The target is a thioredoxin-like fold domain-containing protein from Erysipelotrichales, possibly a single domain of it, with the sequence: MKLFKKKSCCQCSVDEIKQAEETKNELGIKILGSGCAKCNKLEESVRQAVLEMNIELPIDHITDFAQIASYGIMSTPALVLNGEVVSFGKVLSVDEVKHILEVKL

The starting design is a 93-residue helical minibinder with the sequence: GPSLEERFERFLRRIRRYVKGDPVIERRLRRKMLRVKRQLRKSPDLKLLYDYLEILVFLDEEVGDQMPPEDRKEREELVAAMQAEIEEIKAAQ

Backbone model:
């Protein structure tokens, strides 16, 4: 149950520093899932959509279940954009991902 | 009524037919179930509940499309019950 093991930064932080770290940590696209075929297909759709839109955002695939559970979702694959869960439990097409990015970015 | 462990085992027996025939999924499920069995021998705790949740998410990911509606509903109910138990344990700490 320990997500943090020993970091000295918790004592020095004010709300502004914490908000900046959360903003940096939330920037980008995360694909949540164990690395199954559905997860890989969603990742392919995301990478193609980002390529077609000429967007430069980090894309990470999160497979650690404790991290996945921290988003509060229990149906994967899931898509997280800048810290917001925007889809779960389904594989999006390239066009569906592009629409989400157009609306949410 | 039946414990969460009994409900989980009953659900797993029903779902196992959708896992049969895919040796990769079968091996991954077996390894996850071994973790559950070891944790049960130690003592129930938060780790056990997360191990159960991981299996429920894995089954939805791999064979959820093959589940009839009643099995999908039971999975959702199990997830909700285990999440509620996790929250109770966290609140007591």
């Amino acid at each position: 149950m320990k997500l943090f093991k020993k970091k000295s930064c918790c004592q020095c932080s004010v709300d502004e520093i914490k908000q900046a770290e959360e903003t940096k940590n939330e920037l980008g696209i995360k694909i949540l899932g164990s690395g199954c075929a559905k997860c890989n297909k969603l990742e392919e759709s995301v990478r193609q959509a980002v390529l077609e839109m000429n967007i430069e955002l980090p894309i990470d695939h999160i497979t650690d279940f404790a991290q996945i559970a921290s988003y509060g979702i229990m149906s994967t694959p899931a898509l997280v954009l800048n810290g917001e869960v925007v889809s779960f439990g389904k594989v999006l097409s390239v066009d569906e991902v592009k629409h989400i990015l157009e609306v949410k970015l | 009524g039946p414990s969460l462990e009994e409900r989980f085992e009953r659900f797993l027996r029903r779902i196992r037919r959708y896992v049969k025939g895919d040796p990769v999924i079968e091996r991954r499920l077996r390894r996850k179930m071994l973790r559950v069995k070891r944790q049960l021998r130690k003592s129930p705790d938060l780790k056990l509940l997360y191990d159960y949740l991981e299996i429920l998410v894995f089954l939805d990911e791999e064979v959820g499309d093959q589940m009839p509606p009643e099995d999908r509903k039971e999975r959702e109910e199990l997830v909700a019950a285990m999440q509620a138990e996790i929250e109770e344990i966290k609140a007591a700490q």

The site combines a hydrophobic patch, formed by target Phe65 and Met74, with a more polar region around Ser34, Lys38, Ser75 and Thr76. From binder helix 3, Leu53, Glu54 and Val57 lie against the patch, while Asp60, Glu61 and Asp65 face the polar region. Arg75, Val79 and Gln83 of binder helix 4 gather around target Met74, and Arg28 of helix 2 reaches target Ser34. All structures here are modeled, and the effects on binding are estimates drawn from them that no experiment has tested.

## Variant 1: positions 60 and 83

Changing binder Asp60 to His and Gln83 to Phe is predicted to impair binding. His60 only grazes target Ser75, to which the aspartate hydrogen-bonds, and Phe83 lies against target Ala69 and Gly72 instead of Met74. The binder shifts, separating its Leu53 and Val57 from target Met74 and its Arg28 from target Ser34. Poorer coverage of the methionine may contribute, but neither change can be singled out.

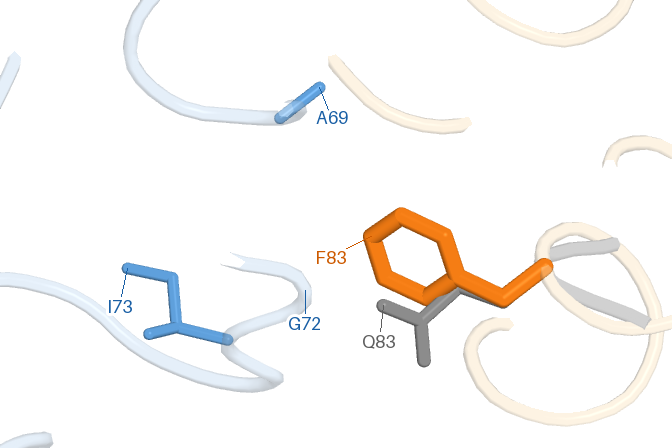
Gln83 to Phe near target Ala69, Gly72 and Ile73, with the old binder laid onto the new pose, the old side chain gray, the new one orange and target residues blue. These views use one predicted model apiece and draw its polar contacts as dashes; a bond that most other predictions lack is treated as absent in the text.

## Variant 2: positions 61 and 93

Glu61 to Met, together with Gln93 to Met, is predicted to impair binding severely. Glu61 hydrogen-bonds to target Ser34, including its backbone, and to Thr76, while resting against Cys36 and Cys39. Methionine has similar reach but is a poor hydrogen-bond partner, and the variant has no reliable placement on the target. Since binder Gln93 makes no lasting contact, position 61 is the likelier cause.

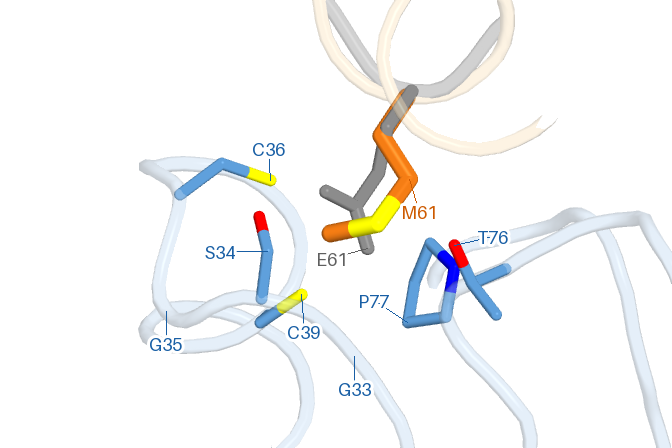
Glu61 to Met, laid onto the earlier pose beside target Ser34, Cys36, Cys39 and Thr76.

## Variant 3: positions 46 and 61

The pairing of Leu46 to Val with Glu61 to Tyr is predicted to impair binding greatly. No dependable bound arrangement emerges. Binder Leu46 has no stable contact to lose, which points toward position 61, where a bulky ring probably cannot reproduce the carboxylate's bonds to target Ser34 and Thr76.

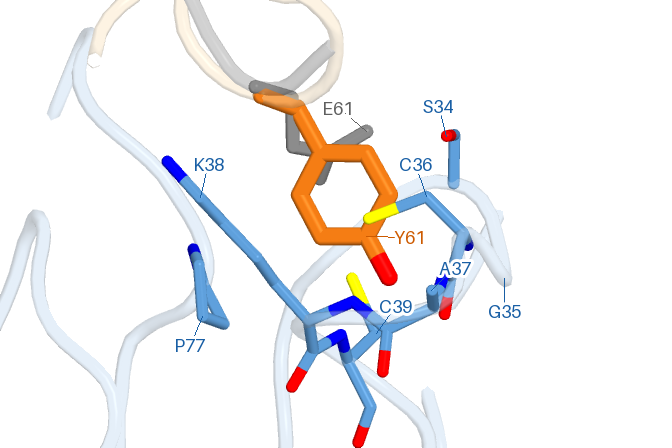
Glu61 to Tyr, superimposed on the earlier pose near target Ser34, Cys36 and Lys38.

## Variant 4: positions 75 and 83

With Arg75 to Glu and Gln83 to Asn, both in helix 4, the prediction is a large impairment of binding. Arginine donates a hydrogen bond to the backbone of target Met74, which glutamate cannot do, and asparagine is shorter than the glutamine that touches the same residue. Either could loosen helix 4, although the modeled complex is too uncertain to show how.

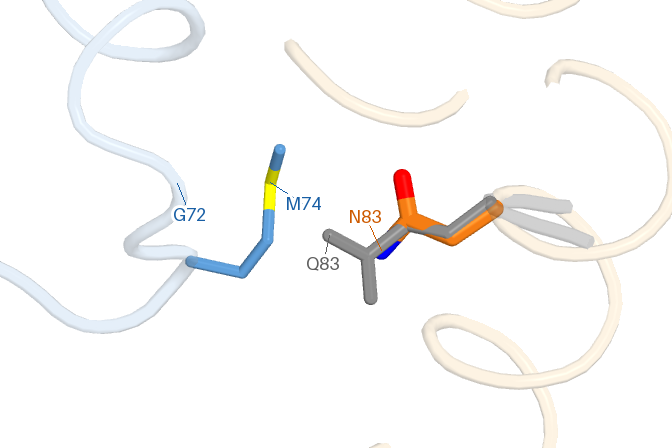
Gln83 to Asn, placed on the earlier pose with target Gly72 and Met74.

## Variant 5: position 54

On its own, Glu54 to Ile is predicted to impair binding sharply. The glutamate lies against target Phe65, so a hydrophobic replacement might seem suitable, yet the binder no longer finds a well-defined position. Isoleucine branches close to the backbone and carries no charge, suggesting that glutamate's flexible shape or its acidity matters here.

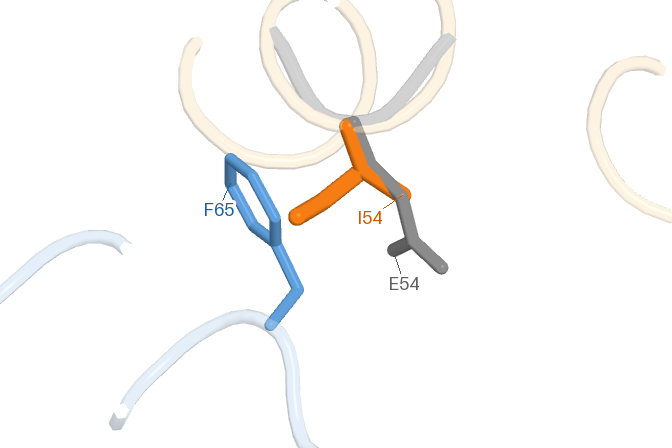
Glu54 to Ile, laid onto the earlier pose next to target Phe65.

## Variant 6: positions 54 and 60

Glu54 to Phe and Asp60 to Thr are together predicted to impair binding heavily. The original residues touch target Phe65 and hydrogen-bond to target Ser75, respectively. Two phenylalanines could stack in principle, but no trustworthy pose supports this. Threonine is also unfavorable in helices, so either change may be responsible.

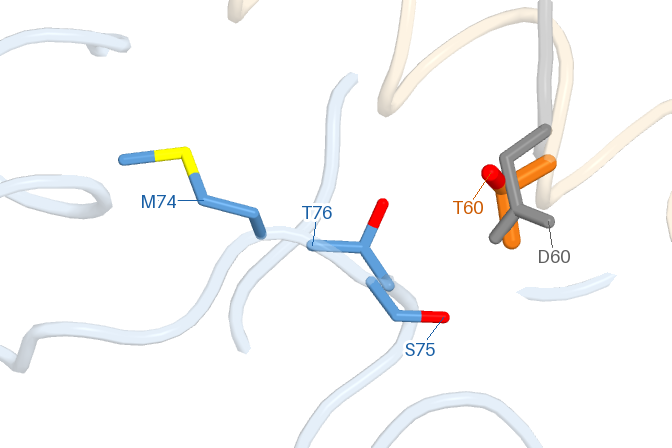
Asp60 to Thr, overlaid on the earlier pose with target Met74, Ser75 and Thr76.

## Variant 7: positions 54 and 61

Binding is predicted to be greatly impaired by Glu54 to Arg combined with Glu61 to His. Helix 3 gives up both the acid beside target Phe65 and the acid bonded to target Ser34 and Thr76. The binder cannot be placed with confidence, perhaps because this face becomes more positive or because histidine cannot match those bonds.

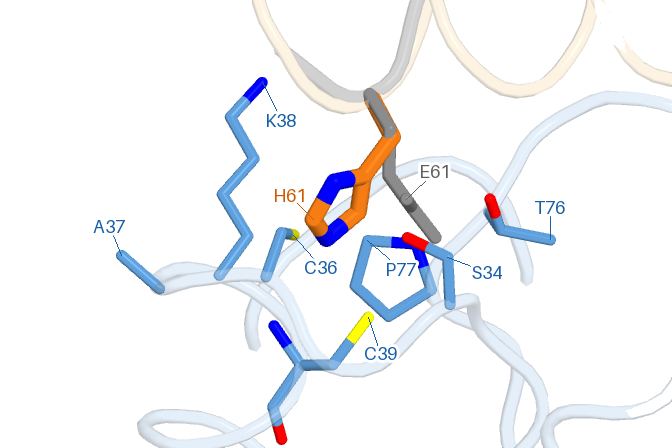
Glu61 to His, set on the earlier pose among target Ser34, Cys36, Lys38 and Thr76.

## Variant 8: positions 65 and 75

Changing Asp65 to Tyr and Arg75 to Thr is predicted to impair binding severely. Tyrosine cannot keep the aspartate's salt bridge with target Lys38, and threonine is probably too short to reach the backbone of target Met74. No reliable pose remains to separate the two effects. The starting sequence is still the working design.

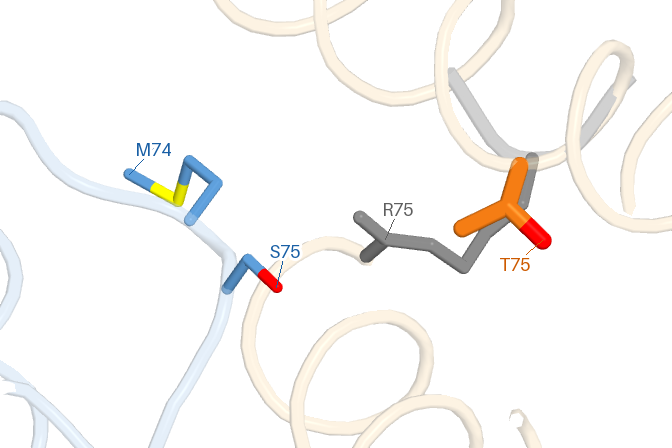
Arg75 to Thr, laid onto the earlier pose near target Met74 and Ser75.

## Variant 9: positions 57 and 83

Val57 to Phe with Gln83 to Tyr is predicted to improve binding. Phe57 keeps the valine's contacts with target Phe65, Met74 and Thr76 and adds Ile73 and Ser75. Where Gln83 touches target Met74, Tyr83 lies along Ala69, Gly72 and Ile73 and hydrogen-bonds to the Ile73 backbone, a bond not seen with phenylalanine in variant 1.

The pose adjusts, bringing binder Glu76 onto target Met74, while binder Leu53 leaves that residue and Arg28 loses its bond to target Ser34. The two rings plausibly cover the target loop more fully, though their separate contributions are unknown. Both enter the working design.

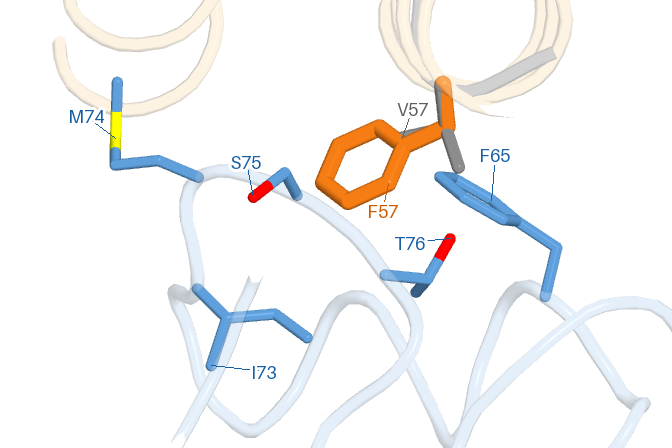
Val57 to Phe with target Phe65 and Ile73 through Thr76, the old binder laid onto the new pose.

## Variant 10: positions 61 and 85

Glu61 to Gln and Glu85 to Met leave predicted binding about the same. Gln61 keeps a hydrogen bond to target Ser34 but loses the bond to its backbone and the contacts with Cys36 and Thr76. Position 85 lets go of target Lys2, while binder Lys90 gains a salt bridge with target Glu21. Glutamine's resemblance to glutamate, or the new bridge, may account for the tolerance. Neither change is kept.

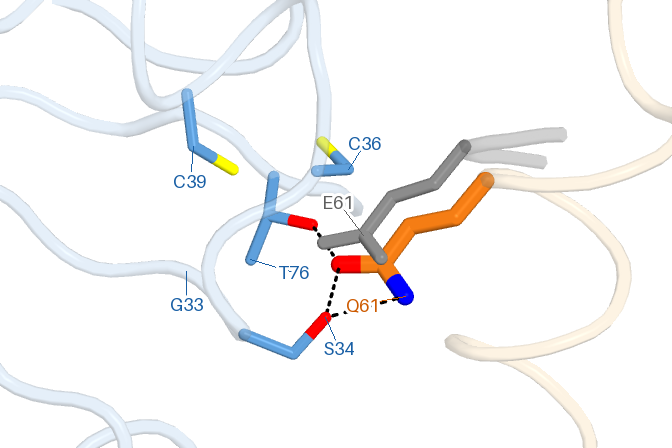
Glu61 to Gln beside target Ser34, Cys36 and Thr76.

## Variant 11: positions 4 and 79

Leu4 to Tyr, made alongside Val79 to Tyr, is predicted to impair binding greatly. Position 4, in helix 1, loses its contact with target Leu3. Tyr79 still touches target Met74, but the binder moves: its Phe57 trades target Met74 and Ser75 for Ile68 and Ala69, and its Arg75 loses the backbone hydrogen bond. The larger side chain at 79 may push the binder off this loop.

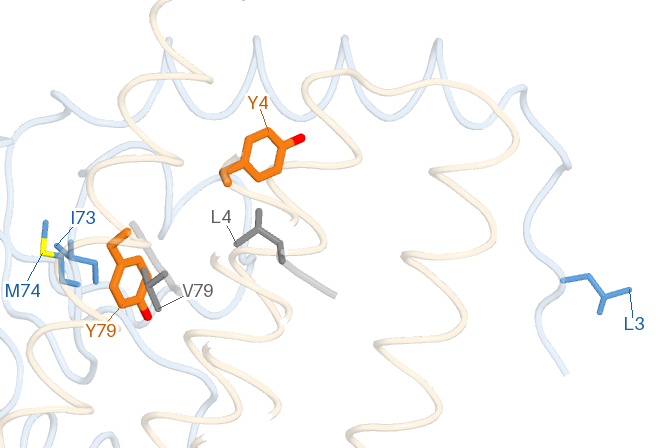
Val79 to Tyr and Leu4 to Tyr with target Leu3, Ile73 and Met74.

## Variant 12: position 43

Predicted binding is essentially unchanged by Ser43 to Gly. This binder loop position has no persistent contact with the target as either residue, and the working design retains serine.

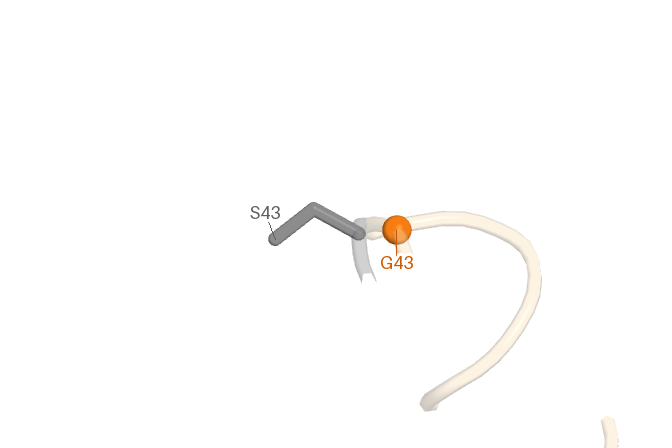
Ser43 to Gly, with the old binder laid onto the new pose and no target residue near enough to draw.

## Variant 13: position 53

The single change Leu53 to Met is predicted to improve binding. Both side chains extend from helix 3 to target Phe65, so the contacts alone do not explain the gain. The pose shifts, and unbranched, flexible methionine may settle more easily against the ring. Met53 is carried forward.

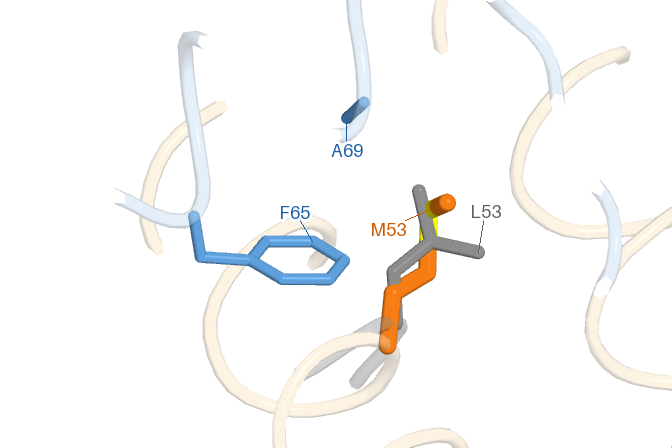
Leu53 to Met near target Phe65 and Ala69.

## Variant 14: positions 53 and 54

A large impairment of binding is predicted for Met53 to Trp with Glu54 to Tyr. Both new rings still meet target Phe65, and Trp53 also reaches Ile68. As the pose moves, however, binder Phe57 loses target Phe65, binder Tyr50 loses target Ala69, and binder Glu61 stops packing against target Thr76. New hydrogen bonds from binder Asp60 and Arg75 to target Ser75 do not compensate. The added bulk appears to displace existing packing.

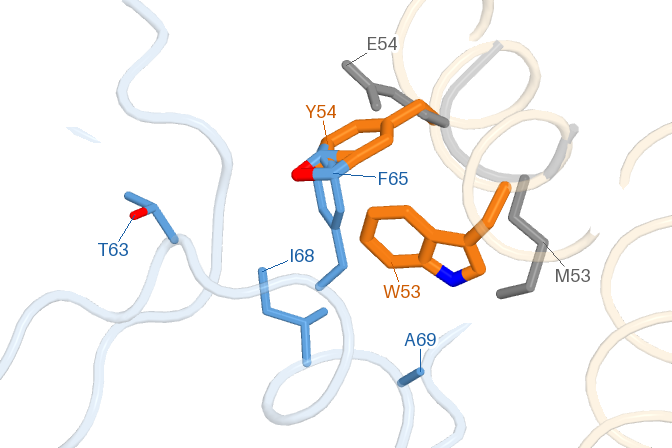
Met53 to Trp and Glu54 to Tyr by target Phe65, Ile68 and Ala69, the old binder laid onto the new pose.

## Variant 15: position 54

Glu54 to Val is predicted to impair binding. Valine still touches target Phe65, so no lost contact accounts for the result. As with isoleucine in variant 5, a side chain that branches near the backbone may suit the helix less well, or the negative charge may be missed.

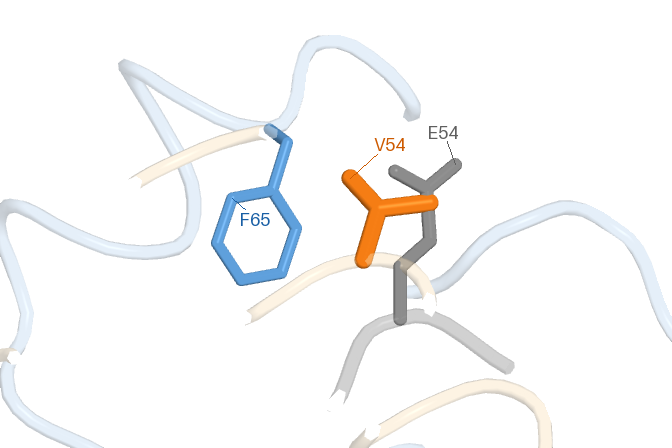
Glu54 to Val next to target Phe65.

## Variant 16: position 75

Changing Arg75 to Asp is predicted to impair binding severely. The hydrogen bond to the backbone of target Met74 disappears, and the short aspartate finds no stable partner. The binder shifts, bringing its Leu46 against target Ile17. This isolated change supports the inference that losing arginine's long hydrogen-bond donor also matters in variants 4 and 8.

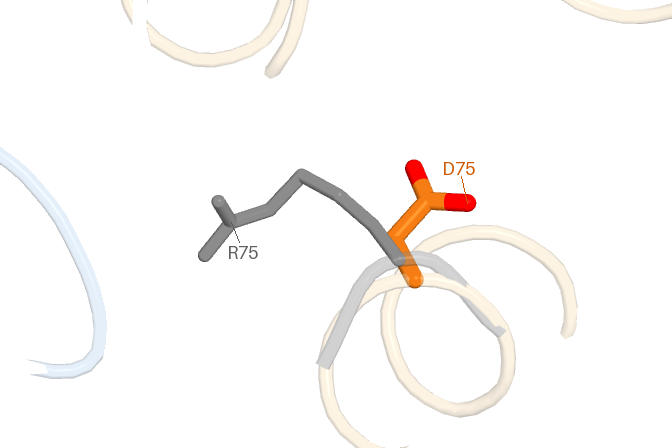
Arg75 to Asp, with the old binder laid onto the new pose and no target residue within drawing distance.

## Variant 17: positions 43 and 44

Together, Ser43 to Gly and Pro44 to Asn are predicted to improve binding. Neither original loop residue holds a contact. In the shifted pose, Gly43 merely brushes target Lys7 and Ser8, and Asn44 target Cys12 and Ser13, which explains little. Because glycine alone is neutral in variant 12, replacing the rigid proline may be what helps, possibly by letting the loop relax in concert with the glycine. Both changes join the working design.

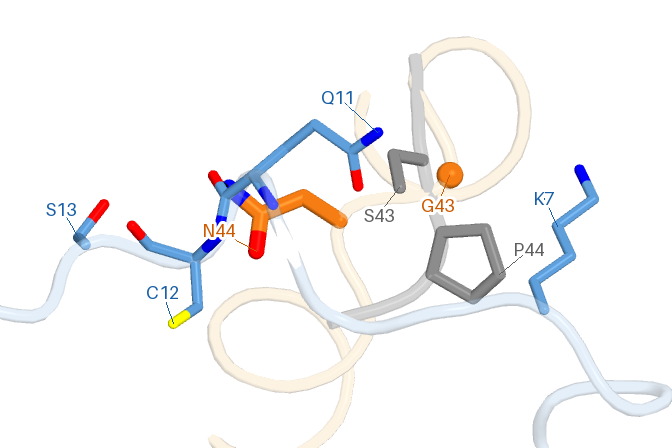
Pro44 to Asn and Ser43 to Gly near target Lys7, Cys12 and Ser13, the old binder laid onto the new pose.

## Variant 18: position 80

Ala80 to Ser makes no appreciable difference to predicted binding. Both small residues sit on helix 4 at the fringe of target Met74, and the added hydroxyl gains no bond to the target. Alanine is retained.

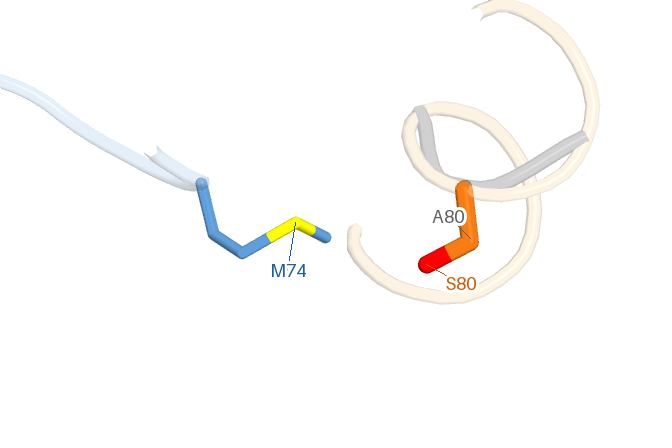
Ala80 to Ser beside target Met74.

## Variant 19: positions 57 and 75

Phe57 to Gln combined with Arg75 to Trp is predicted to impair binding greatly. The variant removes both the ring that spans target Phe65 and Ile73 through Thr76 and the arginine bonded to the backbone of target Met74. No credible bound arrangement results, and both losses may contribute.

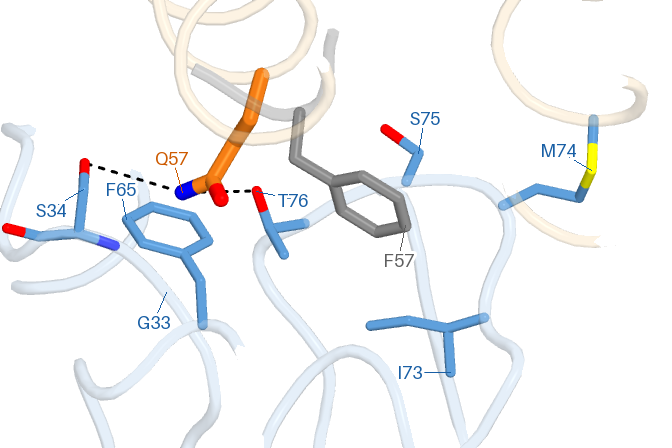
Phe57 to Gln with target Phe65, Ile73, Met74, Ser75 and Thr76.

## The resulting design

The best design overall has the sequence: GPSLEERFERFLRRIRRYVKGDPVIERRLRRKMLRVKRQLRKGNDLKLLYDYMEILFFLDEEVGDQMPPEDRKEREELVAAMYAEIEEIKAAQ

It carries Ser43 to Gly, Pro44 to Asn, Leu53 to Met, Val57 to Phe and Gln83 to Tyr. It is predicted to bind far better than the starting design, and its interface is modeled with confidence. Around the central contacts, binder Leu48 and Leu49 meet target Phe4, binder Tyr50 lies against target Ile17, Phe65 and Ala69, and binder Lys90 forms a salt bridge with target Glu21.

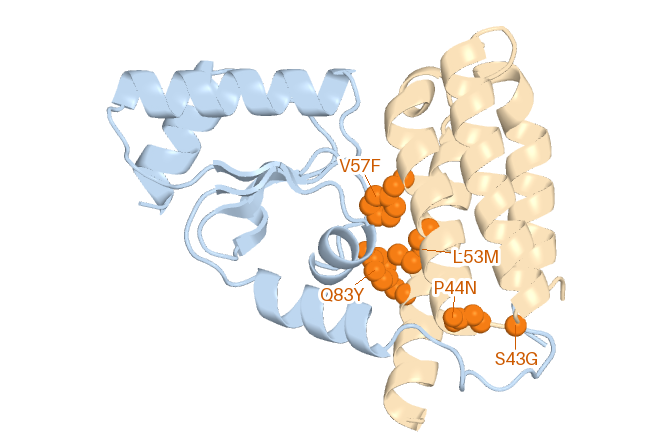
The whole final complex, with the target pale blue, the binder pale orange and side chains that differ from the start as orange spheres.

The predictions favor a binder that covers target Phe65 and the loop from Gly72 to Thr76 with closely fitted side chains. On the binder, this means flexible methionine at 53 and the pair of phenylalanine at 57 and tyrosine at 83, the latter adding hydrogen bonds to the target backbone. Glycine and asparagine at loop positions 43 and 44 are also favored together.

Polar binder residues frame this packing. Position 75 favors arginine, which reaches the backbone of target Met74, and position 54 favors glutamate despite its aromatic neighbor. Position 61 appears to need a glutamate-like hydrogen-bonding group for target Ser34, with glutamine the only replacement found in a tolerated variant. Binder Asp65 pairs with target Lys38, although its contribution is not tested alone.

The predictions argue most directly against an acid at 75 and against valine or isoleucine at 54. From paired changes, they also discourage methionine or rings at 61 and large aromatics at 53, 54 and 79, where extra bulk seems to disturb the contacts that carry the interface.